# Mutating a minibinder against an anti-sigma factor antagonist

The target, an anti-sigma factor antagonist from Cryptosporangium: MRERQGRAVGARSATRSKPESFGRLRVTVDDREHYALVTVAGEVDVTTGSQLREPLHELVEQRKHRHVVDLREVTFLDSTGLGILVSDHKRLRDRDGSLHVVTVPGIVSRVFRLTGVDRVVPLVDTIEQAEEALGLSPNRP

The starting minibinder, 79 residues long: SEEEEEIAEALEIALDLIDVFEKILDKSKSEEAKKLKEKFKEQRKRLNEKYKNGELTVKEIAKEFDKALALYLEWRPNQ

Predicted complex (target, then binder):
Amino acid sequence: MRERQGRAVGARSATRSKPESFGRLRVTVDDREHYALVTVAGEVDVTTGSQLREPLHELVEQRKHRHVVDLREVTFLDSTGLGILVSDHKRLRDRDGSLHVVTVPGIVSRVFRLTGVDRVVPLVDTIEQAEEALGLSPNRP
Amino acid sequence: SEEEEEIAEALEIALDLIDVFEKILDKSKSEEAKKLKEKFKEQRKRLNEKYKNGELTVKEIAKEFDKALALYLEWRPNQ
């Protein structure tokens, strides 16, 4: 059985219902065997950032120290969003873990590149590339 | 309180990214990079003092963080 959750589930996700952030960000966590896949859609800013930060923090508390964060459906990412990912990277590195960020060409990847944050937080084009970077088996597609 | 925890987390996030900018600036020997590093050190000191005094809000942290990002990006494209 594929244990992925596919998309945000309002009743189970770590959603925090703030009026000004309602519906602007969706975060889905798929706990896979060797890493956690965190899929993000919408806008990441100071008002929505807790919806991303809290699941990442909970994964670390659950000793899930390999994160793949898929930002391909993110339409806005400001300094708060960058900082959340840098903090996750630092927390994971301290625990012998890793963060990989999945992007497409566009405004999000440009912000990473212009800031140089991509030198700290690895960007990949696909989830499969993140799995390869984690050393997961190529004999298993 | 919940609000105090939110402020502390926002500050940690902002300072972590500023730390990355400082490390990148350390690779440059230009006077512009040195001046920018000093601005970030002063900003860190000011934010920490305001935090200790109970004077910070999440929105204020975000504004200071956006200022740091804007200054960094003004310098960064000249690399």
């Amino acid at each position: 059985m594929r244990e992925r959750q596919g998309r945000a589930v309002g009743a189970r996700s770590a959603t925090r219902s703030k009026p000004e952030s309602f519906g602007r960000l969706r975060v889905t966590v798929d706990d896979r065997e060797h890493y956690a896949l965190v899929t993000v859609a919408g806008e990441v800013d100071v008002t929505t950032g807790s919806q991303l930060r809290e699941p990442l923090h909970e994964l670390v508390e659950q000793r899930k120290h390999r994160h793949v964060v898929d930002l391909r459906e993110v339409t806005f990412l400001d300094s708060t969003g960058l900082g959340i990912l840098v903090s996750d990277h630092k927390r994971l590195r301290d625990r012998d873990g890793s963060l990989h960020v999945v992007t497409v060409p566009g405004i999000v990847s440009r912000v990473f590149r212009l800031t140089g944050v991509d030198r700290v937080v690895p960007l990949v084009d696909t989830i499969e590339q993140a799995e390869e970077a984690l050393g997961l088996s190529p004999n298993r597609p | 309180s919940e609000e105090e925890e939110e402020i502390a987390e926002a500050l940690e996030i902002a300072l972590d990214l500023i730390d990355v900018f400082e490390k990148i600036l350390d690779k440059s020997k230009s006077e512009e990079a040195k001046k920018l590093k000093e601005k970030f050190k002063e900003q860190r000191k000011r934010l920490n003092e305001k935090y200790k005094n109970g004077e910070l809000t999440v929105k204020e942290i975000a504004k200071e963080f956006d200022k740091a990002l804007a200054l960094y990006l003004e310098w960064r494209p000249n690399q």

The site centres on a target helix carrying small residues (Ser79, Gly83, Ser87) and hydrophobic ones (Leu82, Ile84, Val86). Around them lie the target's positively charged Arg53, Lys90 and Arg91, its Val46 loop, and a patch from Leu114 to Gly116. The binder meets this surface with its first and third helices.

All structures and binding effects here come from computational prediction, not from experiments. Each mutant alters the best binder so far, the parent sequence, and is compared with it.

## 1. What happens with Leu17 to Pro, Phe21 to Tyr and Leu73 to Ile?

In the first helix, Leu17 rests against target Leu82, Gly83 and Val86, and Phe21 against Thr115. In the third, Leu73 meets target Leu114 and Thr115. The combination is predicted to be very harmful, and no reliable complex emerges. Proline may disrupt the helix, though its effect is not isolated.

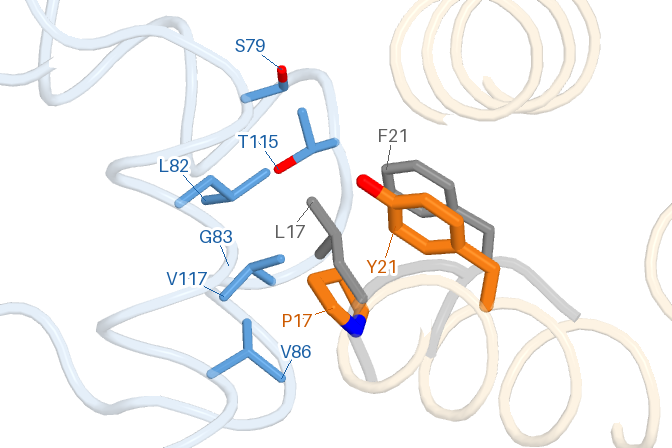
Leu17 to Pro and Phe21 to Tyr (old side chains gray, new orange) near target Leu82, Val86 and Thr115 (blue). Only one of the repeated predictions is pictured each time, with dashes for its possible hydrogen bonds; the description keeps to bonds found in a majority of the models.

## 2. How about Glu12 to Asp, Phe21 to Leu and Leu69 to Arg?

Glu12 grazes target Ser87, Phe21 touches target Thr115, and third-helix Leu69 lies against target Ser79. These mutations are predicted to be severely damaging. The binder's placement becomes uncertain, perhaps because arginine brings a charge into a packed region.

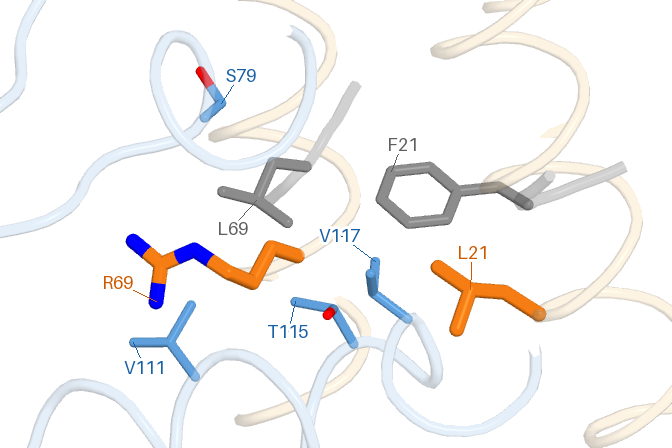
Leu69 to Arg and Phe21 to Leu beside target Ser79 and Thr115.

## 3. What do Ile13 to Phe, Leu17 to Val and Phe65 to Val do?

Ile13 contacts target Arg53, Gly83 and Ile84, one turn from Leu17, while Phe65 covers target Ser79 and Thr80. The changes are predicted to be highly harmful. With no dependable bound structure, the cause remains open.

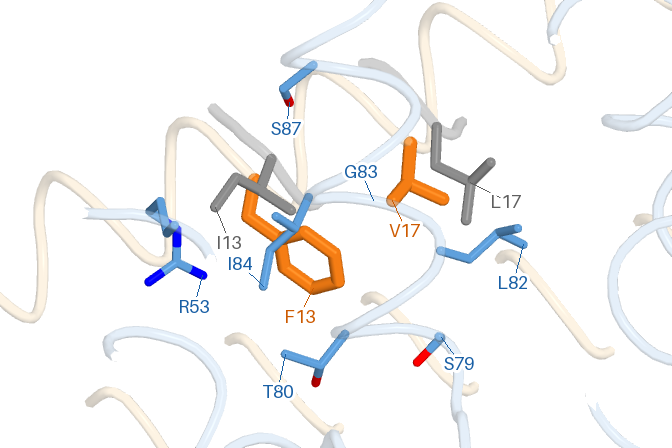
Ile13 to Phe and Leu17 to Val near target Arg53 and Gly83.

## 4. What does Leu17 to Met do alone?

Leu17 sits on target Leu82, Gly83 and Val86. Methionine is predicted to be harmful, leaving the binding mode unresolved. Both residues are hydrophobic, so leucine's shape may matter.

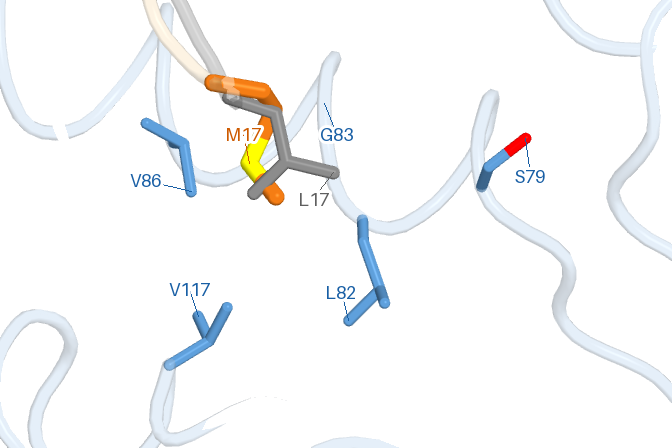
Leu17 to Met opposite target Leu82, Gly83 and Val86.

## 5. How does Tyr72 to Phe fare?

Third-helix Tyr72 leans on target Thr115 and hydrogen-bonds to its backbone. Removing the hydroxyl is predicted to be damaging, and no clear complex results. In this parent sequence, the ring may need that bond to sit well.

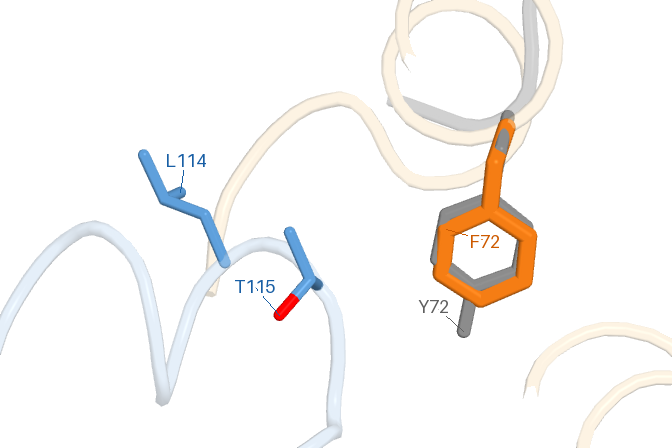
Tyr72 to Phe beside target Leu114 and Thr115.

## 6. What follows from Ile13 to Asp?

Ile13 offers a nonpolar surface to target Arg53, Gly83 and Ile84. Aspartate is predicted to be strongly advantageous, and this mutant becomes the parent sequence.

Asp13 still touches target Gly83 and Ile84, but adds a salt bridge to Arg53 and a hydrogen bond to Ser87. It probably satisfies polar partners that isoleucine could not. Binder Glu12 also gains a salt bridge to target Arg91, while Glu9 loses its bridge to target Arg53 and Leu17 leaves target Val86.

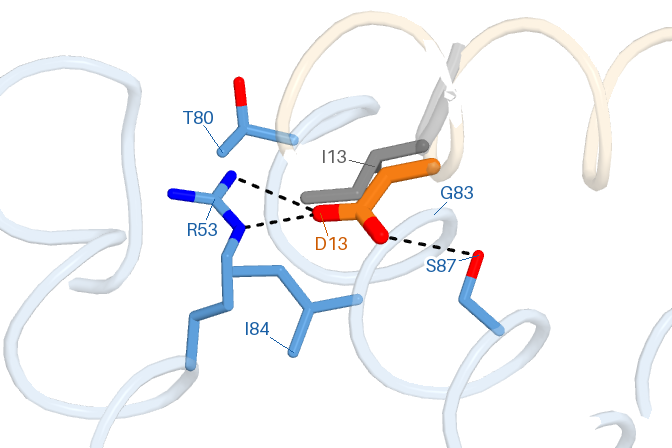
Ile13 to Asp among target Arg53, Gly83, Ile84 and Ser87.

## 7. What about Glu9 to Asp, Asp26 to Glu and Asp66 to Gln?

Glu9 touches target Arg53 and His57, Asp26 has no lasting contact, and Asp66 hydrogen-bonds to target Ser79. The set is predicted to be harmless but offers no gain, probably because the same contacts persist. It is not kept.

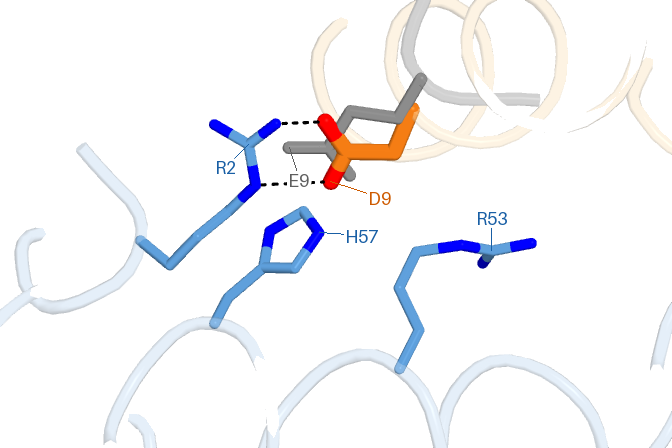
Glu9 to Asp near target Arg53 and His57.

## 8. How do Leu69 to Met, Tyr72 to Ile and Leu73 to Ile play out?

Leu69 meets target Ser79, Tyr72 bonds to target Thr115, and Leu73 covers target Leu114 and Thr115. Together the mutations are predicted to be helpful, and all carry forward.

Met69 spans target Ser79 and Thr115, and both isoleucines keep their predecessors' packing partners. Better packing may outweigh the lost tyrosine hydrogen bond, though no single mutation can take the credit.

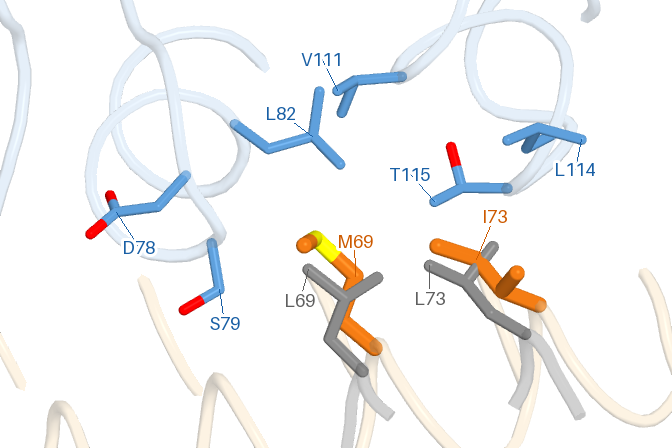
Leu69 to Met and Leu73 to Ile against target Ser79, Leu114 and Thr115.

## 9. What comes of Glu9 to Ser, Met69 to Val and Ile73 to Phe?

Glu9 lies along target Arg53 and His57, while Met69 and Ile73 share target Thr115. This trio is predicted to be harmful. Ser9 loses target His57 and Val69 loses target Thr115, while Phe73 keeps its partners. The shorter side chains may lack the necessary reach.

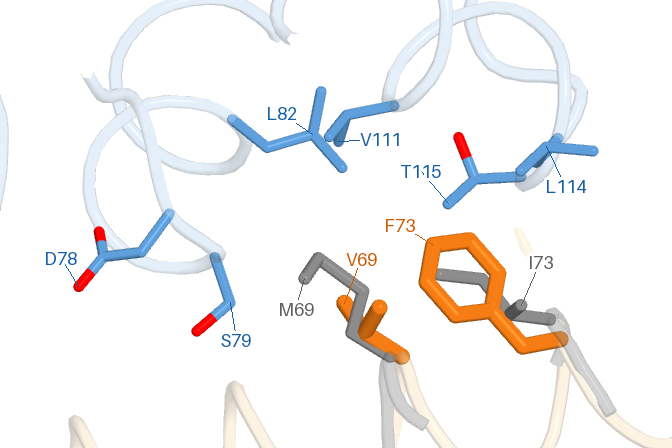
Met69 to Val and Ile73 to Phe near target Ser79, Leu114 and Thr115.

## 10. What if Glu6 goes to Pro, Asp13 to Ser and Ala62 to Pro?

Glu6 brushes target Ser50 and Arg53, Asp13 links target Arg53 and Ser87, and Ala62 touches target Val46. The result is predicted to be damaging. Ser13 trades the salt bridge for a hydrogen bond and loses target Ile84 and Ser87. Two helical prolines could add to the cost.

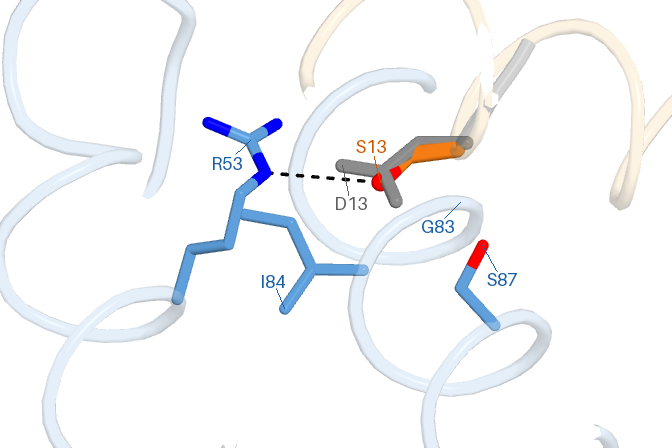
Asp13 to Ser beside target Arg53 and Ser87.

## 11. Where do Phe65 to Gly, Arg76 to Ile and Pro77 to Lys lead?

Phe65 covers target Ser79, Thr80 and Gly83. Arg76 bonds to the backbone of target Arg113 and Leu114 but sits near positive Arg119. Pro77 has no stable contact. The mutations are predicted to be advantageous and enter the parent sequence.

Gly65 only skims target Ser79, Ile76 rests on target Thr115, and Lys77 stays free. Binder Leu17 and Ala62 gain contacts with target Ser79, as does binder Val58 with target Val46. Removing the ring may let the helices settle, and removing arginine may ease repulsion, but these effects are not separated here.

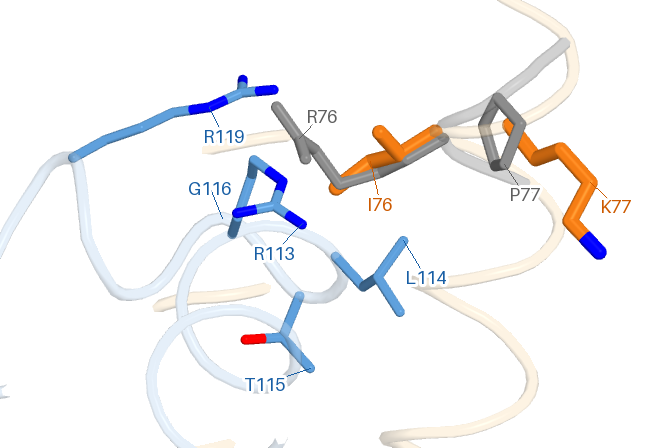
Arg76 to Ile and Pro77 to Lys near target Thr115 and Arg119.

## 12. How about Asp16 to Ser, Phe21 to Arg and Ala62 to Val?

Asp16 engages target Ser87 and Lys90, Phe21 touches target Thr115, and Ala62 meets target Val46 and Ser79. Replacing them is predicted to be harmful. Ser16 loses a hydrogen bond and a salt bridge, Arg21 finds no steady partner, and Val62 loses the backbone bond to target Ser79. A new bridge from binder Asp19 to target Lys90 apparently cannot compensate.

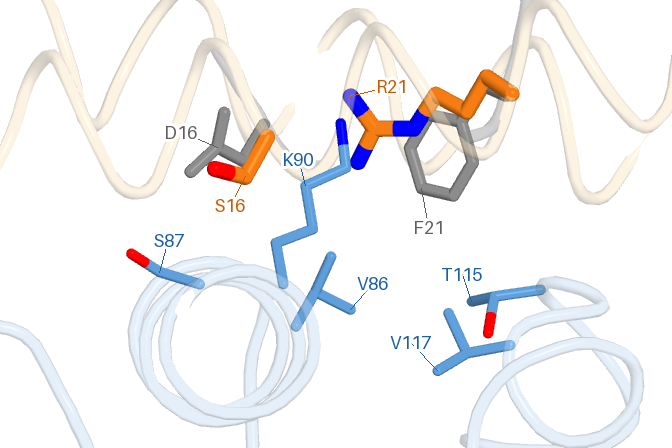
Asp16 to Ser and Phe21 to Arg opposite target Ser87, Lys90 and Thr115.

## 13. What do Glu6 to Lys, Ala10 to Gly and Asp66 to Leu change?

Glu6 hydrogen-bonds to target Ser50, Ala10 grazes target Arg53, and Asp66 bonds to target Ser79 beside negative Asp78. The mutations are predicted to be tolerated but are not adopted. Several hydrogen bonds disappear, perhaps offset by reduced charge repulsion.

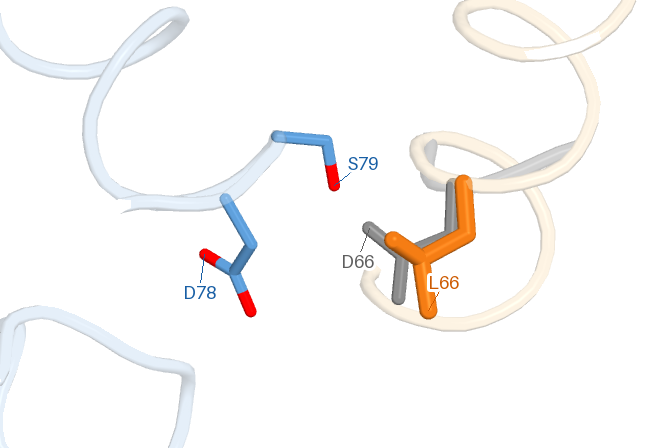
Asp66 to Leu beside target Asp78 and Ser79.

## 14. What is the effect of Ile24 to Gln?

First-helix Ile24 touches target Gly116. Glutamine is predicted to be harmless, and the parent sequence stands. It keeps that contact and bonds to the backbone of target Thr115, possibly just replacing a bond to water.

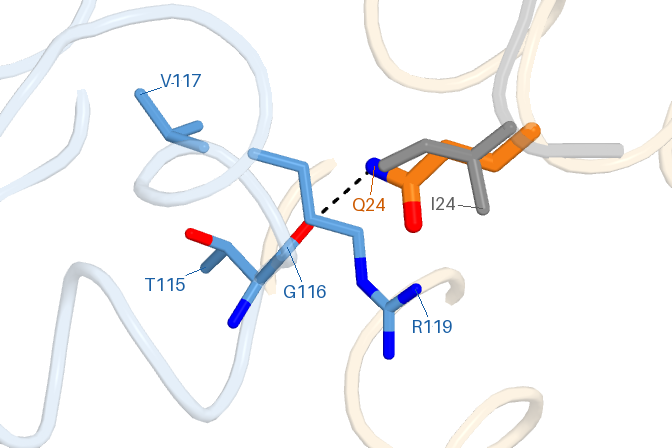
Ile24 to Gln near target Thr115 and Gly116.

## 15. How does Asp66 to His compare?

Asp66 hydrogen-bonds to target Ser79 close to Asp78. Histidine is predicted to be tolerated, without benefit. Only its backbone still bonds to target Ser79, suggesting that this position's side-chain bonds are dispensable.

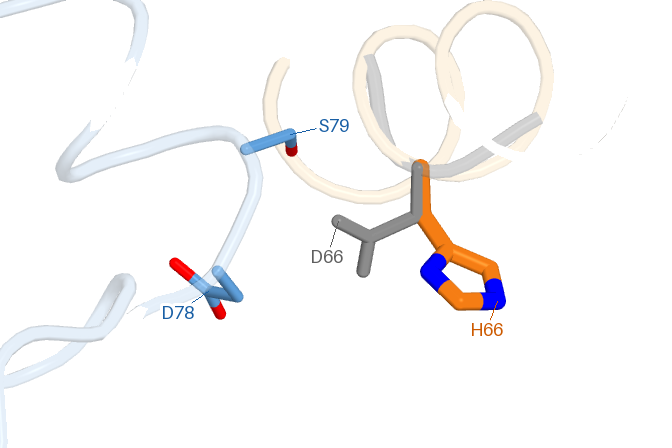
Asp66 to His beside target Asp78 and Ser79.

## 16. What about Val20 to Ala, Asp26 to Glu and Asn53 to Lys?

Val20 sits against target Val86, while binder Asp26 and second-helix Asn53 lack stable target contacts. The swaps are predicted to be neutral. Ala20 only brushes target Val86 and Val120, so valine's packing seems to contribute little.

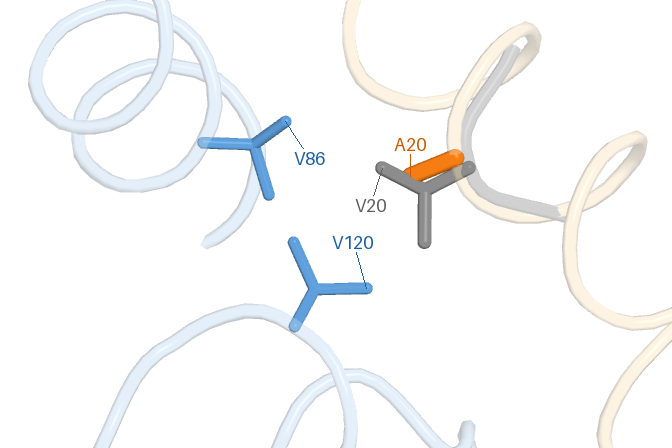
Val20 to Ala opposite target Val86 and Val120.

## 17. What if Glu6 to Ala and Asp26 to Glu join Asp66 to His?

Glu6 and Asp66 bond to target Ser50 and Ser79 respectively, and Asp26 has no regular partner. This combination is predicted to be harmless and is not retained. Ala6 loses target Ser50, implying that this bond is optional.

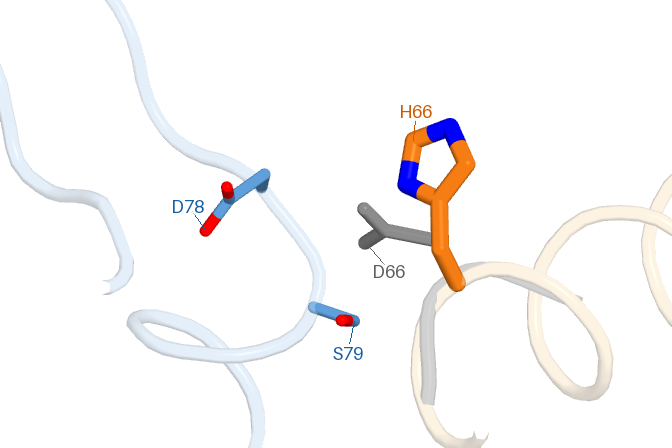
Asp66 to His with target Asp78 and Ser79.

## 18. How do Ala10 to Phe, Val20 to Ala and Ile76 to Arg fare?

Ala10 skims target Arg53, Val20 meets target Val86, and Ile76 touches target Thr115. The set is predicted to be tolerated, leaving the parent sequence unchanged. Phe10 reaches target Val46, Arg53 and Thr80, and Arg76 regains its bonds to the target backbone, but binder Val58 and Ala62 each lose a contact. Gains and losses may cancel.

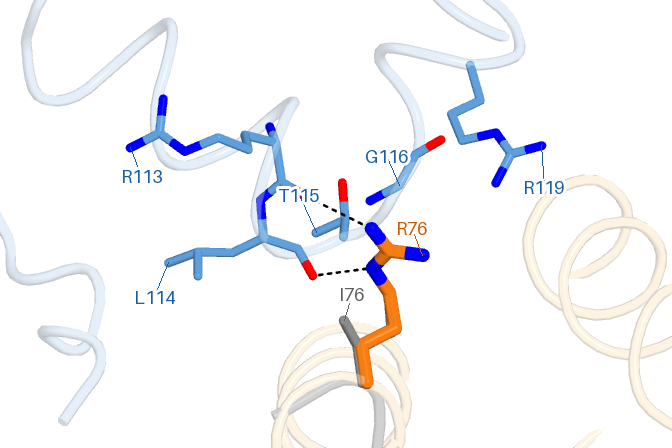
Ile76 to Arg near target Arg113, Leu114 and Thr115.

## What does this target want from a binder?

The best design overall is mutant 11: SEEEEEIAEALEDALDLIDVFEKILDKSKSEEAKKLKEKFKEQRKRLNEKYKNGELTVKEIAKEGDKAMALIIEWIKNQ

It carries Ile13 to Asp, Phe65 to Gly, Leu69 to Met, Tyr72 to Ile, Leu73 to Ile, Arg76 to Ile and Pro77 to Lys. Its interface is confidently modelled, and it is predicted to be a far better binder than the start.

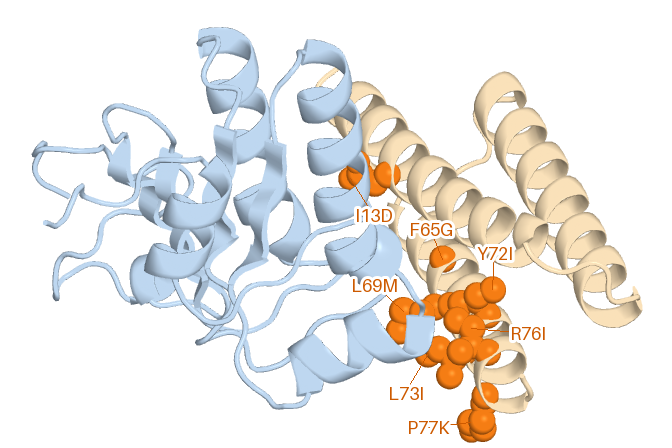
The final complex, with the target pale blue, the binder pale orange and mutated side chains as orange spheres.

The predictions favor acidic residues along the binder's first helix. The clearest case is Asp13, linking target Arg53 and Ser87, accompanied by Asp16 and Glu12 facing target Lys90 and Arg91.

They also favor hydrophobic packing: Leu17 over target Leu82 and Gly83, a long Met69 reaching from target Ser79 to Thr115, and Phe21 and the third-helix isoleucines around that threonine. Glycine at binder position 65 is supported only in combination, while positions 6, 24, 26 and 66 accept the alternatives tried.

The predictions argue against replacing Leu17 and, on evidence from combined mutations, against prolines within the contacting helices, arginine at binder positions 21 or 69, shortening Met69, and removing the charges of Asp13 or Asp16.